Edits to a nanobody designed against an antibiotic biosynthesis monooxygenase

The binder covered a surface of an Actinomycetes antibiotic biosynthesis monooxygenase where the edge of a β-sheet ran alongside helices. The exposed strand offered backbone groups and a mix of hydrophobic and acidic side chains, while the helical side carried several basic residues. The binder was a 125-residue nanobody that reached this surface with all three CDR loops. All structures and changes in binding described here came from a computational model judging predicted interfaces, not from measurement.

Target sequence: MTAVTLMMLARIPEDGLPAFDTYENTVLPLLARYRGTLERRLRGTDDRTEIHLITFASEADYQAYRKDPERLAAAPGLQASRAEVEVFTVRDLG

Starting nanobody sequence: QVQLVESGGGSVQAGGSLRLSCAASGQTLSINILGWFRQAPGKEREGVAALKVDDDKTYYADSVKGRFTVSLDNAKNTVYLQMNSLKPEDTALYYCAATNRLFIRVLPASKYRYWGQGTQVTVSA

Predicted structure:
């Protein structure tokens, strides 16, 4: 079992920020259920971008987080924000 | 890198059915959306169907709704396109595509990062 590290990049319309924040406040606490850790959370100074660095103890943990019923139920809020999200698997180069 | 390999194309008479398969391999953990696209000679590539991996929600172009079904076998990392009631205008090179992006409109081809080589579907009158 190999730990997995993910980077998320979001581009958030200015009028979508409240919905985006509500979504993040709902789903980020769920990481702990799946041995996930939010290592860094960074927001652009104009509030138009956000970056997460997240680790999971295993790929299976990440896949379980993706299917979490509360996370899935929150998805309409992300949609309402109109944020565009990209997810990358990454490795730490130090 | 993600590799996508399509199969299942062929020739069929109008009214027939085909099932396309797309096997995904490589760094598939970041994939959020899988889609099927097609391109007929002289036309732009168009989105046909897409599936969001997390919730299995599906999306279809109006021209194929009710006739085509997209599905995902997570265990095999394989996405399928079941094509029923085929028409000559469905003749095209069909592509599987994947993206690590998550967005509202899932059929625009410009949103997709990884592409297969395509499989030909030919529907004769």
């Amino acid at each position: 079992m190999t730990a997995v590290t993910l980077m998320m990049l979001a581009r958030i319309p200015e009028d979508g920020l409240p919905a985006f924040d509500t979504y993040e406040n709902t789903v980020l606490p769920l990481l702990a259920r799946y041995r996930g850790t939010l290592e860094r959370r960074l927001r652009g100074t104009d509030d138009r971008t956000e970056i997460h660095l997240i680790t999971f103890a295993s790929e299976a943990d990440y896949q379980a987080y993706r299917k979490d019923p509360e996370r899935l139920a929150a998805a309409p809020g992300l949609q309402a924000s109109r944020a565009e999200v990209e997810v990358f698997t990454v490795r730490d180069l130090g | 890198q993600v590799q996508l390999v399509e199969s299942g194309g062929g020739s069929v008479q109008a009214g027939g059915s085909l099932r396309l398969s797309c096997a995904a391999s490589g760094q598939t953990l970041s994939i959020n959306i899988l889609g099927w696209f097609r391109q007929a000679p002289g036309k732009e590539r168009e989105g046909v169907a897409a599936l969001k991996v997390d919730d299995d929600k599906t999306y279809y172009a109006d021209s194929v709704k009710g006739r085509f079904t997209v599905s995902l076998d997570n265990a095999k990392n394989t996405v399928y396109l079941q094509m029923n009631s085929l028409k000559p205008e469905d003749t095209a090179l069909y592509y599987c595509a994947a993206t690590n992006r998550l967005f509202i409109r899932v059929l625009p081809a410009s949103k997709y990062r990884y592409w297969g080589q395509g499989t030909q579907v030919t529907v004769s009158a």

Residues were numbered sequentially along each chain, not by an antibody scheme. Each step edited the best design so far and was compared with it.

The first step was N100->R in CDR3. The asparagine paired its backbone with that of the target's V87 and added a side-chain hydrogen bond to the same backbone. The change was predicted to hurt binding badly. No reliable bound structure emerged, perhaps because the long arginine could not reproduce that short-range bond.

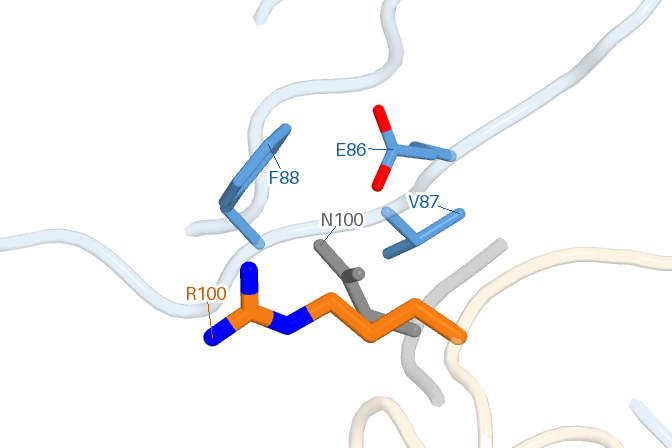
N100->R beside target E86, V87 and F88, with the old side chain gray, the new one orange and target residues blue. The close-ups each come from a single predicted structure, whose polar contacts are dashed; the discussion ignores those that don't recur across predictions.

Next came S30->I/N32->R/D56->G. In CDR1, S30 rested on the target's V87 and F88 and N32 hydrogen-bonded to its R66, while D56 in CDR2 grazed its K67. The variant was expected to associate far less readily and could not be placed with confidence. An arginine facing R66 may have been repelled, though the edits could not be separated.

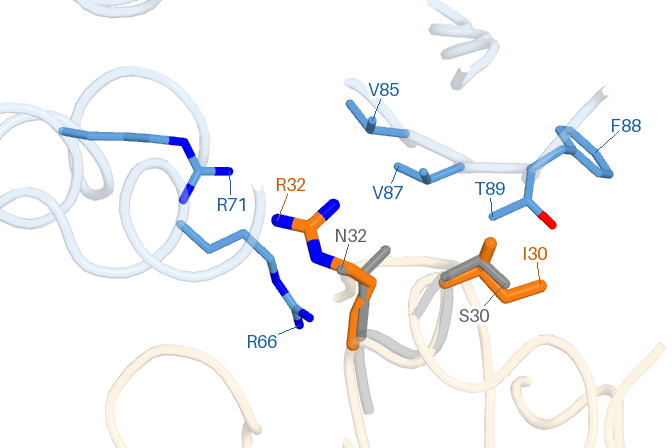
S30->I and N32->R near target R66, R71, V87 and F88.

L29->W altered a CDR1 leucine that sat in a pocket formed by the target's V4, E59, Y62, Q63 and T89, with its backbone hydrogen-bonded to R66. The prediction was a much worse binder. Its position was uncertain, and the double ring of tryptophan was probably too large for the pocket.

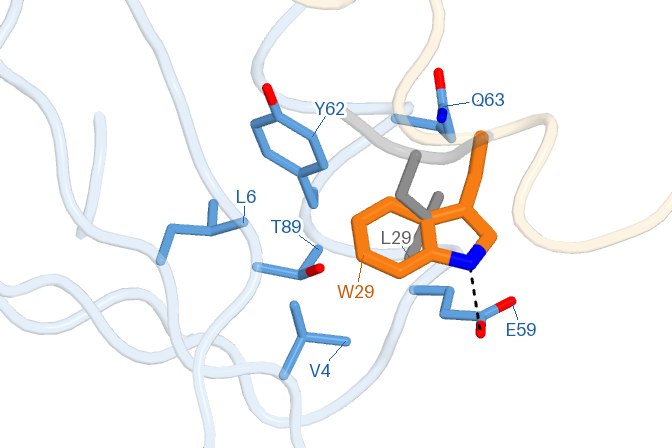
L29->W among target V4, E59, Y62, Q63 and T89.

R113->P replaced a CDR3 arginine that only brushed the target's E86 and F88. Predicted binding was about level with the starting design, which was retained. The proline made no lasting contact, suggesting that this design had depended little on the arginine.

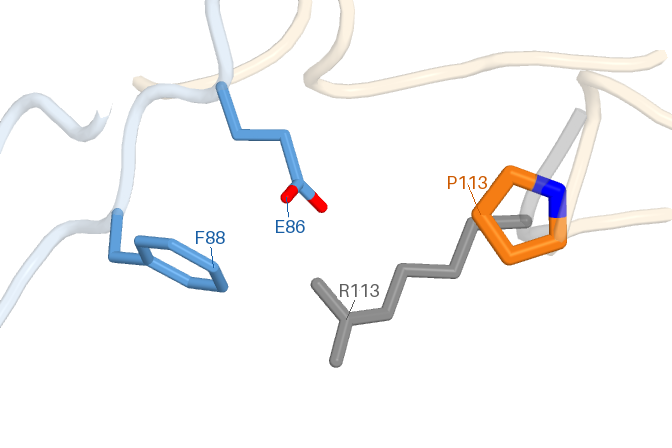
R113->P near target E86 and F88.

L29->F/I33->L/T99->S changed the pocket leucine along with CDR1 and CDR3 residues that had no persistent target contact. Modeling suggested that the binder lost much of its affinity, and no dependable complex was found. The phenylalanine could not be blamed individually, since the other edits might have disturbed the loops from within.

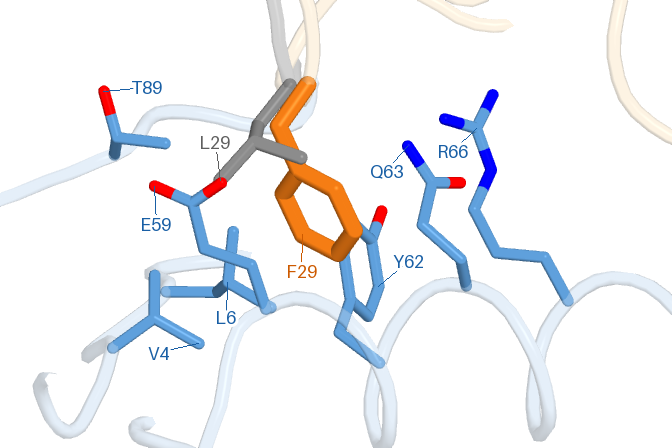
L29->F, laid onto the earlier design's pose, among target V4, Y62, Q63 and T89.

Q27->L/L29->G/N100->K involved a CDR1 glutamine lightly touching the target's T89, the pocket leucine and the asparagine bonded to target V87. Afterward the binder was predicted to hold on far more loosely, with no settled placement. Emptying the pocket and removing the asparagine's amide were both plausible causes.

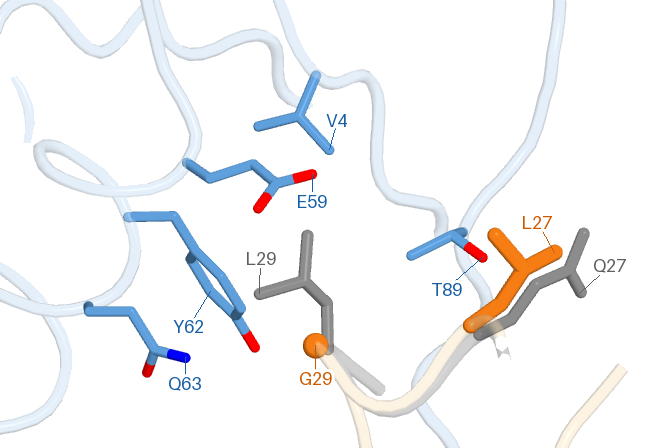
L29->G and Q27->L, laid onto the earlier design's pose, near target V4, Y62 and T89.

L102->E changed a CDR3 residue whose backbone paired with the target's V85. The edit was predicted to hurt binding. The backbone bond survived, so the contacts did not explain the loss, although a charge may have been unwelcome near the target's hydrophobic L78 and V85.

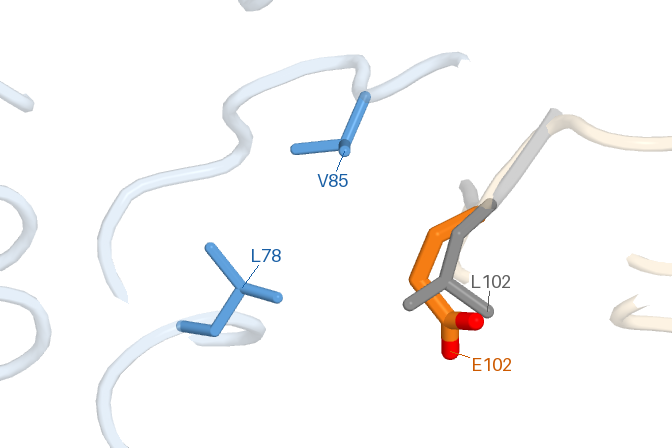
L102->E beside target L78 and V85.

L29->R again replaced the leucine lodged against the target's V4 and Y62. This variant was computed to associate much less readily and lacked a convincing bound structure. Despite the nearby target E59, burying a long, charged side chain was probably too costly.

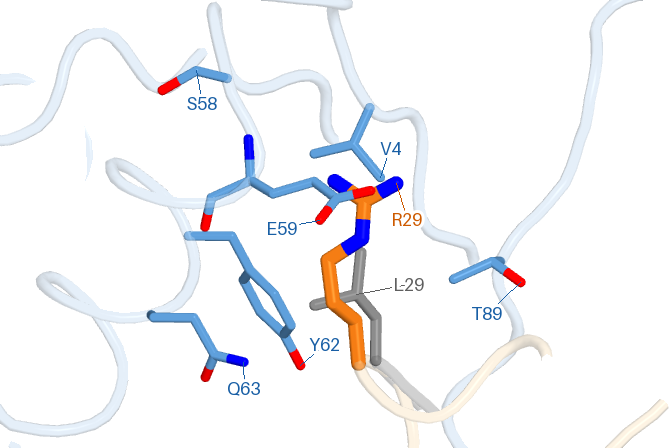
L29->R, laid onto the earlier design's pose, among target V4, E59, Y62 and Q63.

L29->I/D54->Q/R113->K combined edits to the pocket leucine, the peripheral arginine and a CDR2 aspartate. D54 formed salt bridges with the target's R66 and R71 and a backbone hydrogen bond with its K67. The model indicated a far worse binder, which it could not position reliably. Neutral glutamine could not form those salt bridges, and isoleucine's different branching might also have fitted poorly.

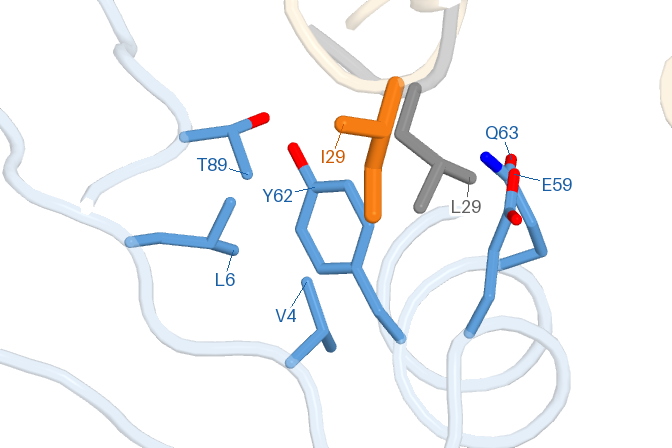
L29->I among target V4, E59, Y62, Q63 and T89.

S30->G removed the small side chain lying on the target's V87 and F88. The computed result was a loss relative to the best design so far, still the starting one. The bound structure became uncertain, possibly because glycine gave up packing and loosened CDR1.

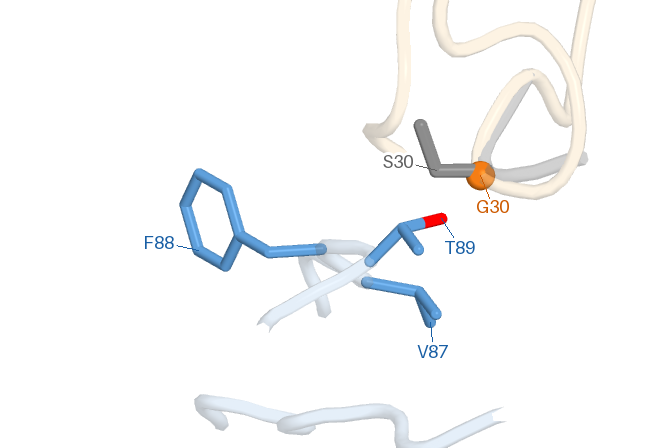
S30->G near target V87, F88 and T89.

S30->I replaced the same serine, this time without accompanying edits. Modeling suggested that the binder gained affinity, and the variant became the best design so far. Isoleucine packed on the target's V87 and F88 and also reached T89, so a larger hydrophobic group seemed to suit this stretch of strand. The earlier loss with this edit therefore probably involved N32->R, D56->G or both.

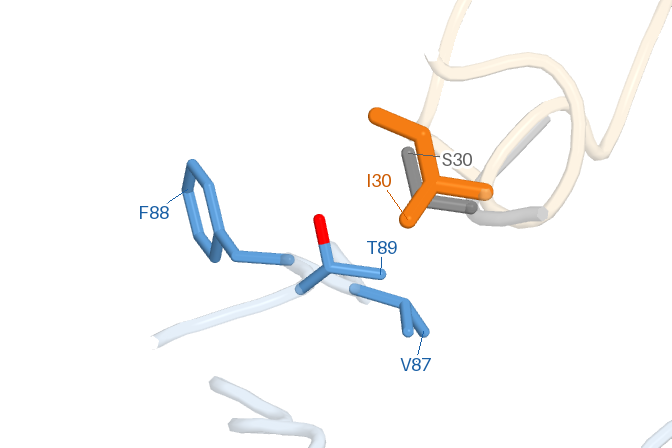
S30->I beside target V87, F88 and T89.

With I30 in place, N100->L replaced the asparagine bonded to the backbone of target V87. The binder was expected to hold on much more loosely. No trustworthy complex was obtained. Leucine is close to asparagine in size but its side chain cannot hydrogen-bond, which pointed to a need for the polar group.

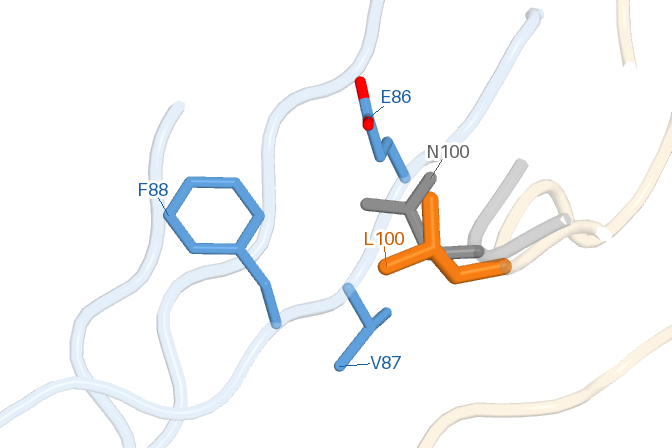
N100->L beside target E86, V87 and F88.

N32->L changed the CDR1 asparagine that hydrogen-bonded to the target's R66. The edit was predicted to help binding and was carried forward with I30. Leucine made only glancing contact with the target's R66 and V87. The old bond was evidently dispensable in the model, but the contacts did not account for the gain.

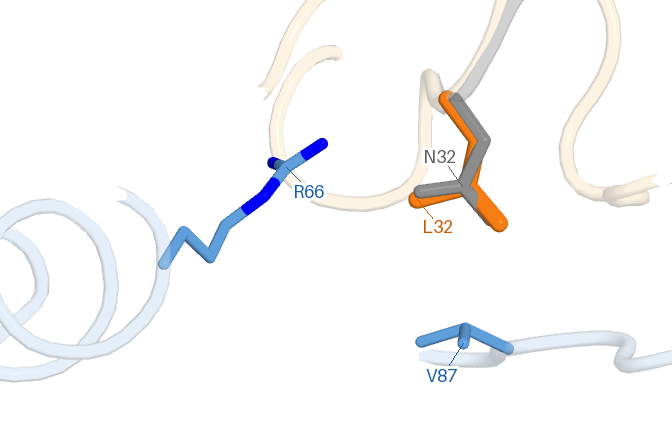
N32->L near target R66 and V87.

N100->H returned to the CDR3 asparagine, which now bonded to the target's E86 as well as V87. The variant was predicted to associate far less readily. Histidine kept the backbone pairing and packed on target E86 and F88, but lost the asparagine's other hydrogen bonds. The salt bridge to E86, by then made by the binder's R113, passed to its R101. Polarity alone thus seemed insufficient, and the amide's precise reach probably mattered.

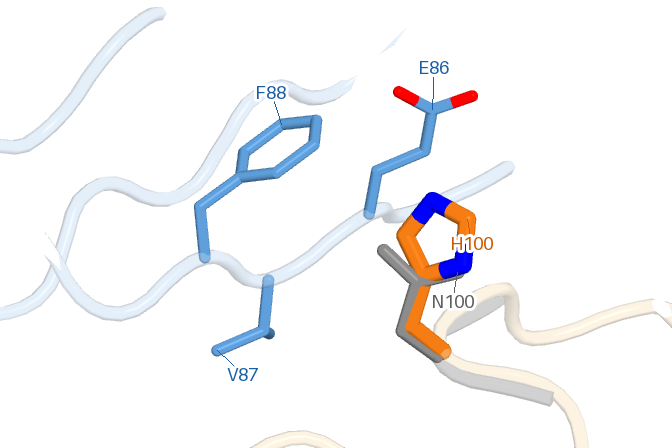
N100->H beside target E86, V87 and F88.

D54->G/D55->E/I104->F altered the aspartate bridging the target's R66 and R71, a neighbor skimming its K67 and L72, and a CDR3 isoleucine resting on its R82. A much worse binder was predicted, with no clear placement. Loss of the salt bridges was a likely cause, although D54 was never edited alone.

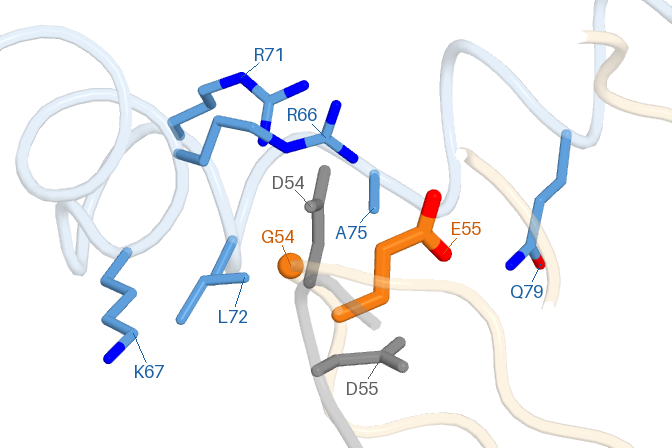
D54->G and D55->E near target R66, K67, R71 and L72.

L29->F/I104->L/P108->D changed the leucine then packed on the target's E59, Y62 and Q63, the isoleucine on its R82, and a CDR3 proline without steady contact. The predicted result was a gain, and all three edits were kept. F29 reached target V4 and T89 as well and retained the backbone bond to R66, L104 stayed on R82, and D108 made no lasting contact. The binder's R101 and K111 gained salt bridges to target E86 and E84, while its I30 lost its packing on F88 and T89. Fuller occupation of the pocket may have helped, but no edit could be credited alone, particularly as F29 had fared poorly in another combination.

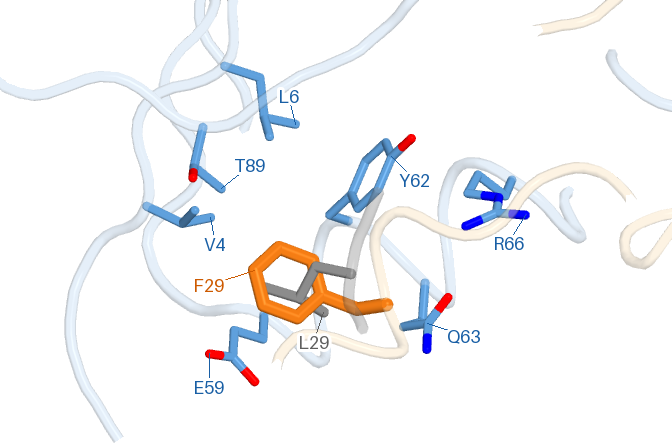
L29->F among target V4, E59, Y62, Q63, R66 and T89.

This variant was the best overall. It carried L29->F/S30->I/N32->L/I104->L/P108->D and was predicted to bind far better than the starting design, through a confidently modeled interface.

Final nanobody sequence: QVQLVESGGGSVQAGGSLRLSCAASGQTFIILILGWFRQAPGKEREGVAALKVDDDKTYYADSVKGRFTVSLDNAKNTVYLQMNSLKPEDTALYYCAATNRLFLRVLDASKYRYWGQGTQVTVSA

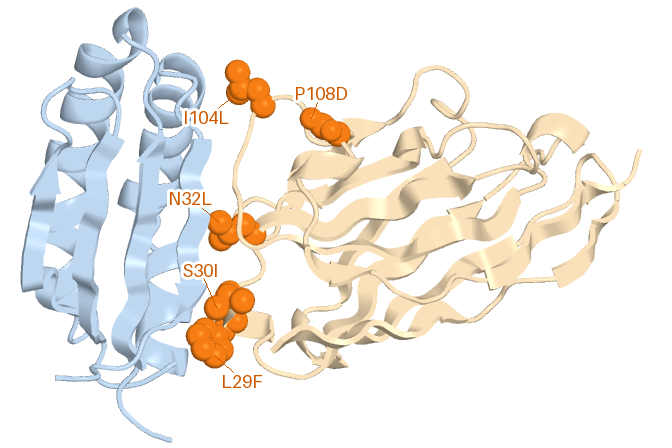
The final complex, with the target pale blue, the binder pale orange and side chains that differ from the start as orange spheres.

The predictions favored a binder that paired CDR3 positions 100 and 102 with the backbone of target V87 and V85. Position 100 called for asparagine, and leucine was preferred to glutamate at 102. The pocket beside target V4 and Y62 accepted leucine at binder position 29, or phenylalanine in the final combination. Aspartate at 54 complemented target R66 and R71, while basic residues at 101 and 111 met E86 and E84, and leucine at 104 rested on R82. Isoleucine at 30 and leucine at 32 were each favored, though neither was a main contact in the final model. The predictions argued against tryptophan or arginine at 29, glycine at 30 and every replacement tried at 100, and less directly against removing the negative charge at 54.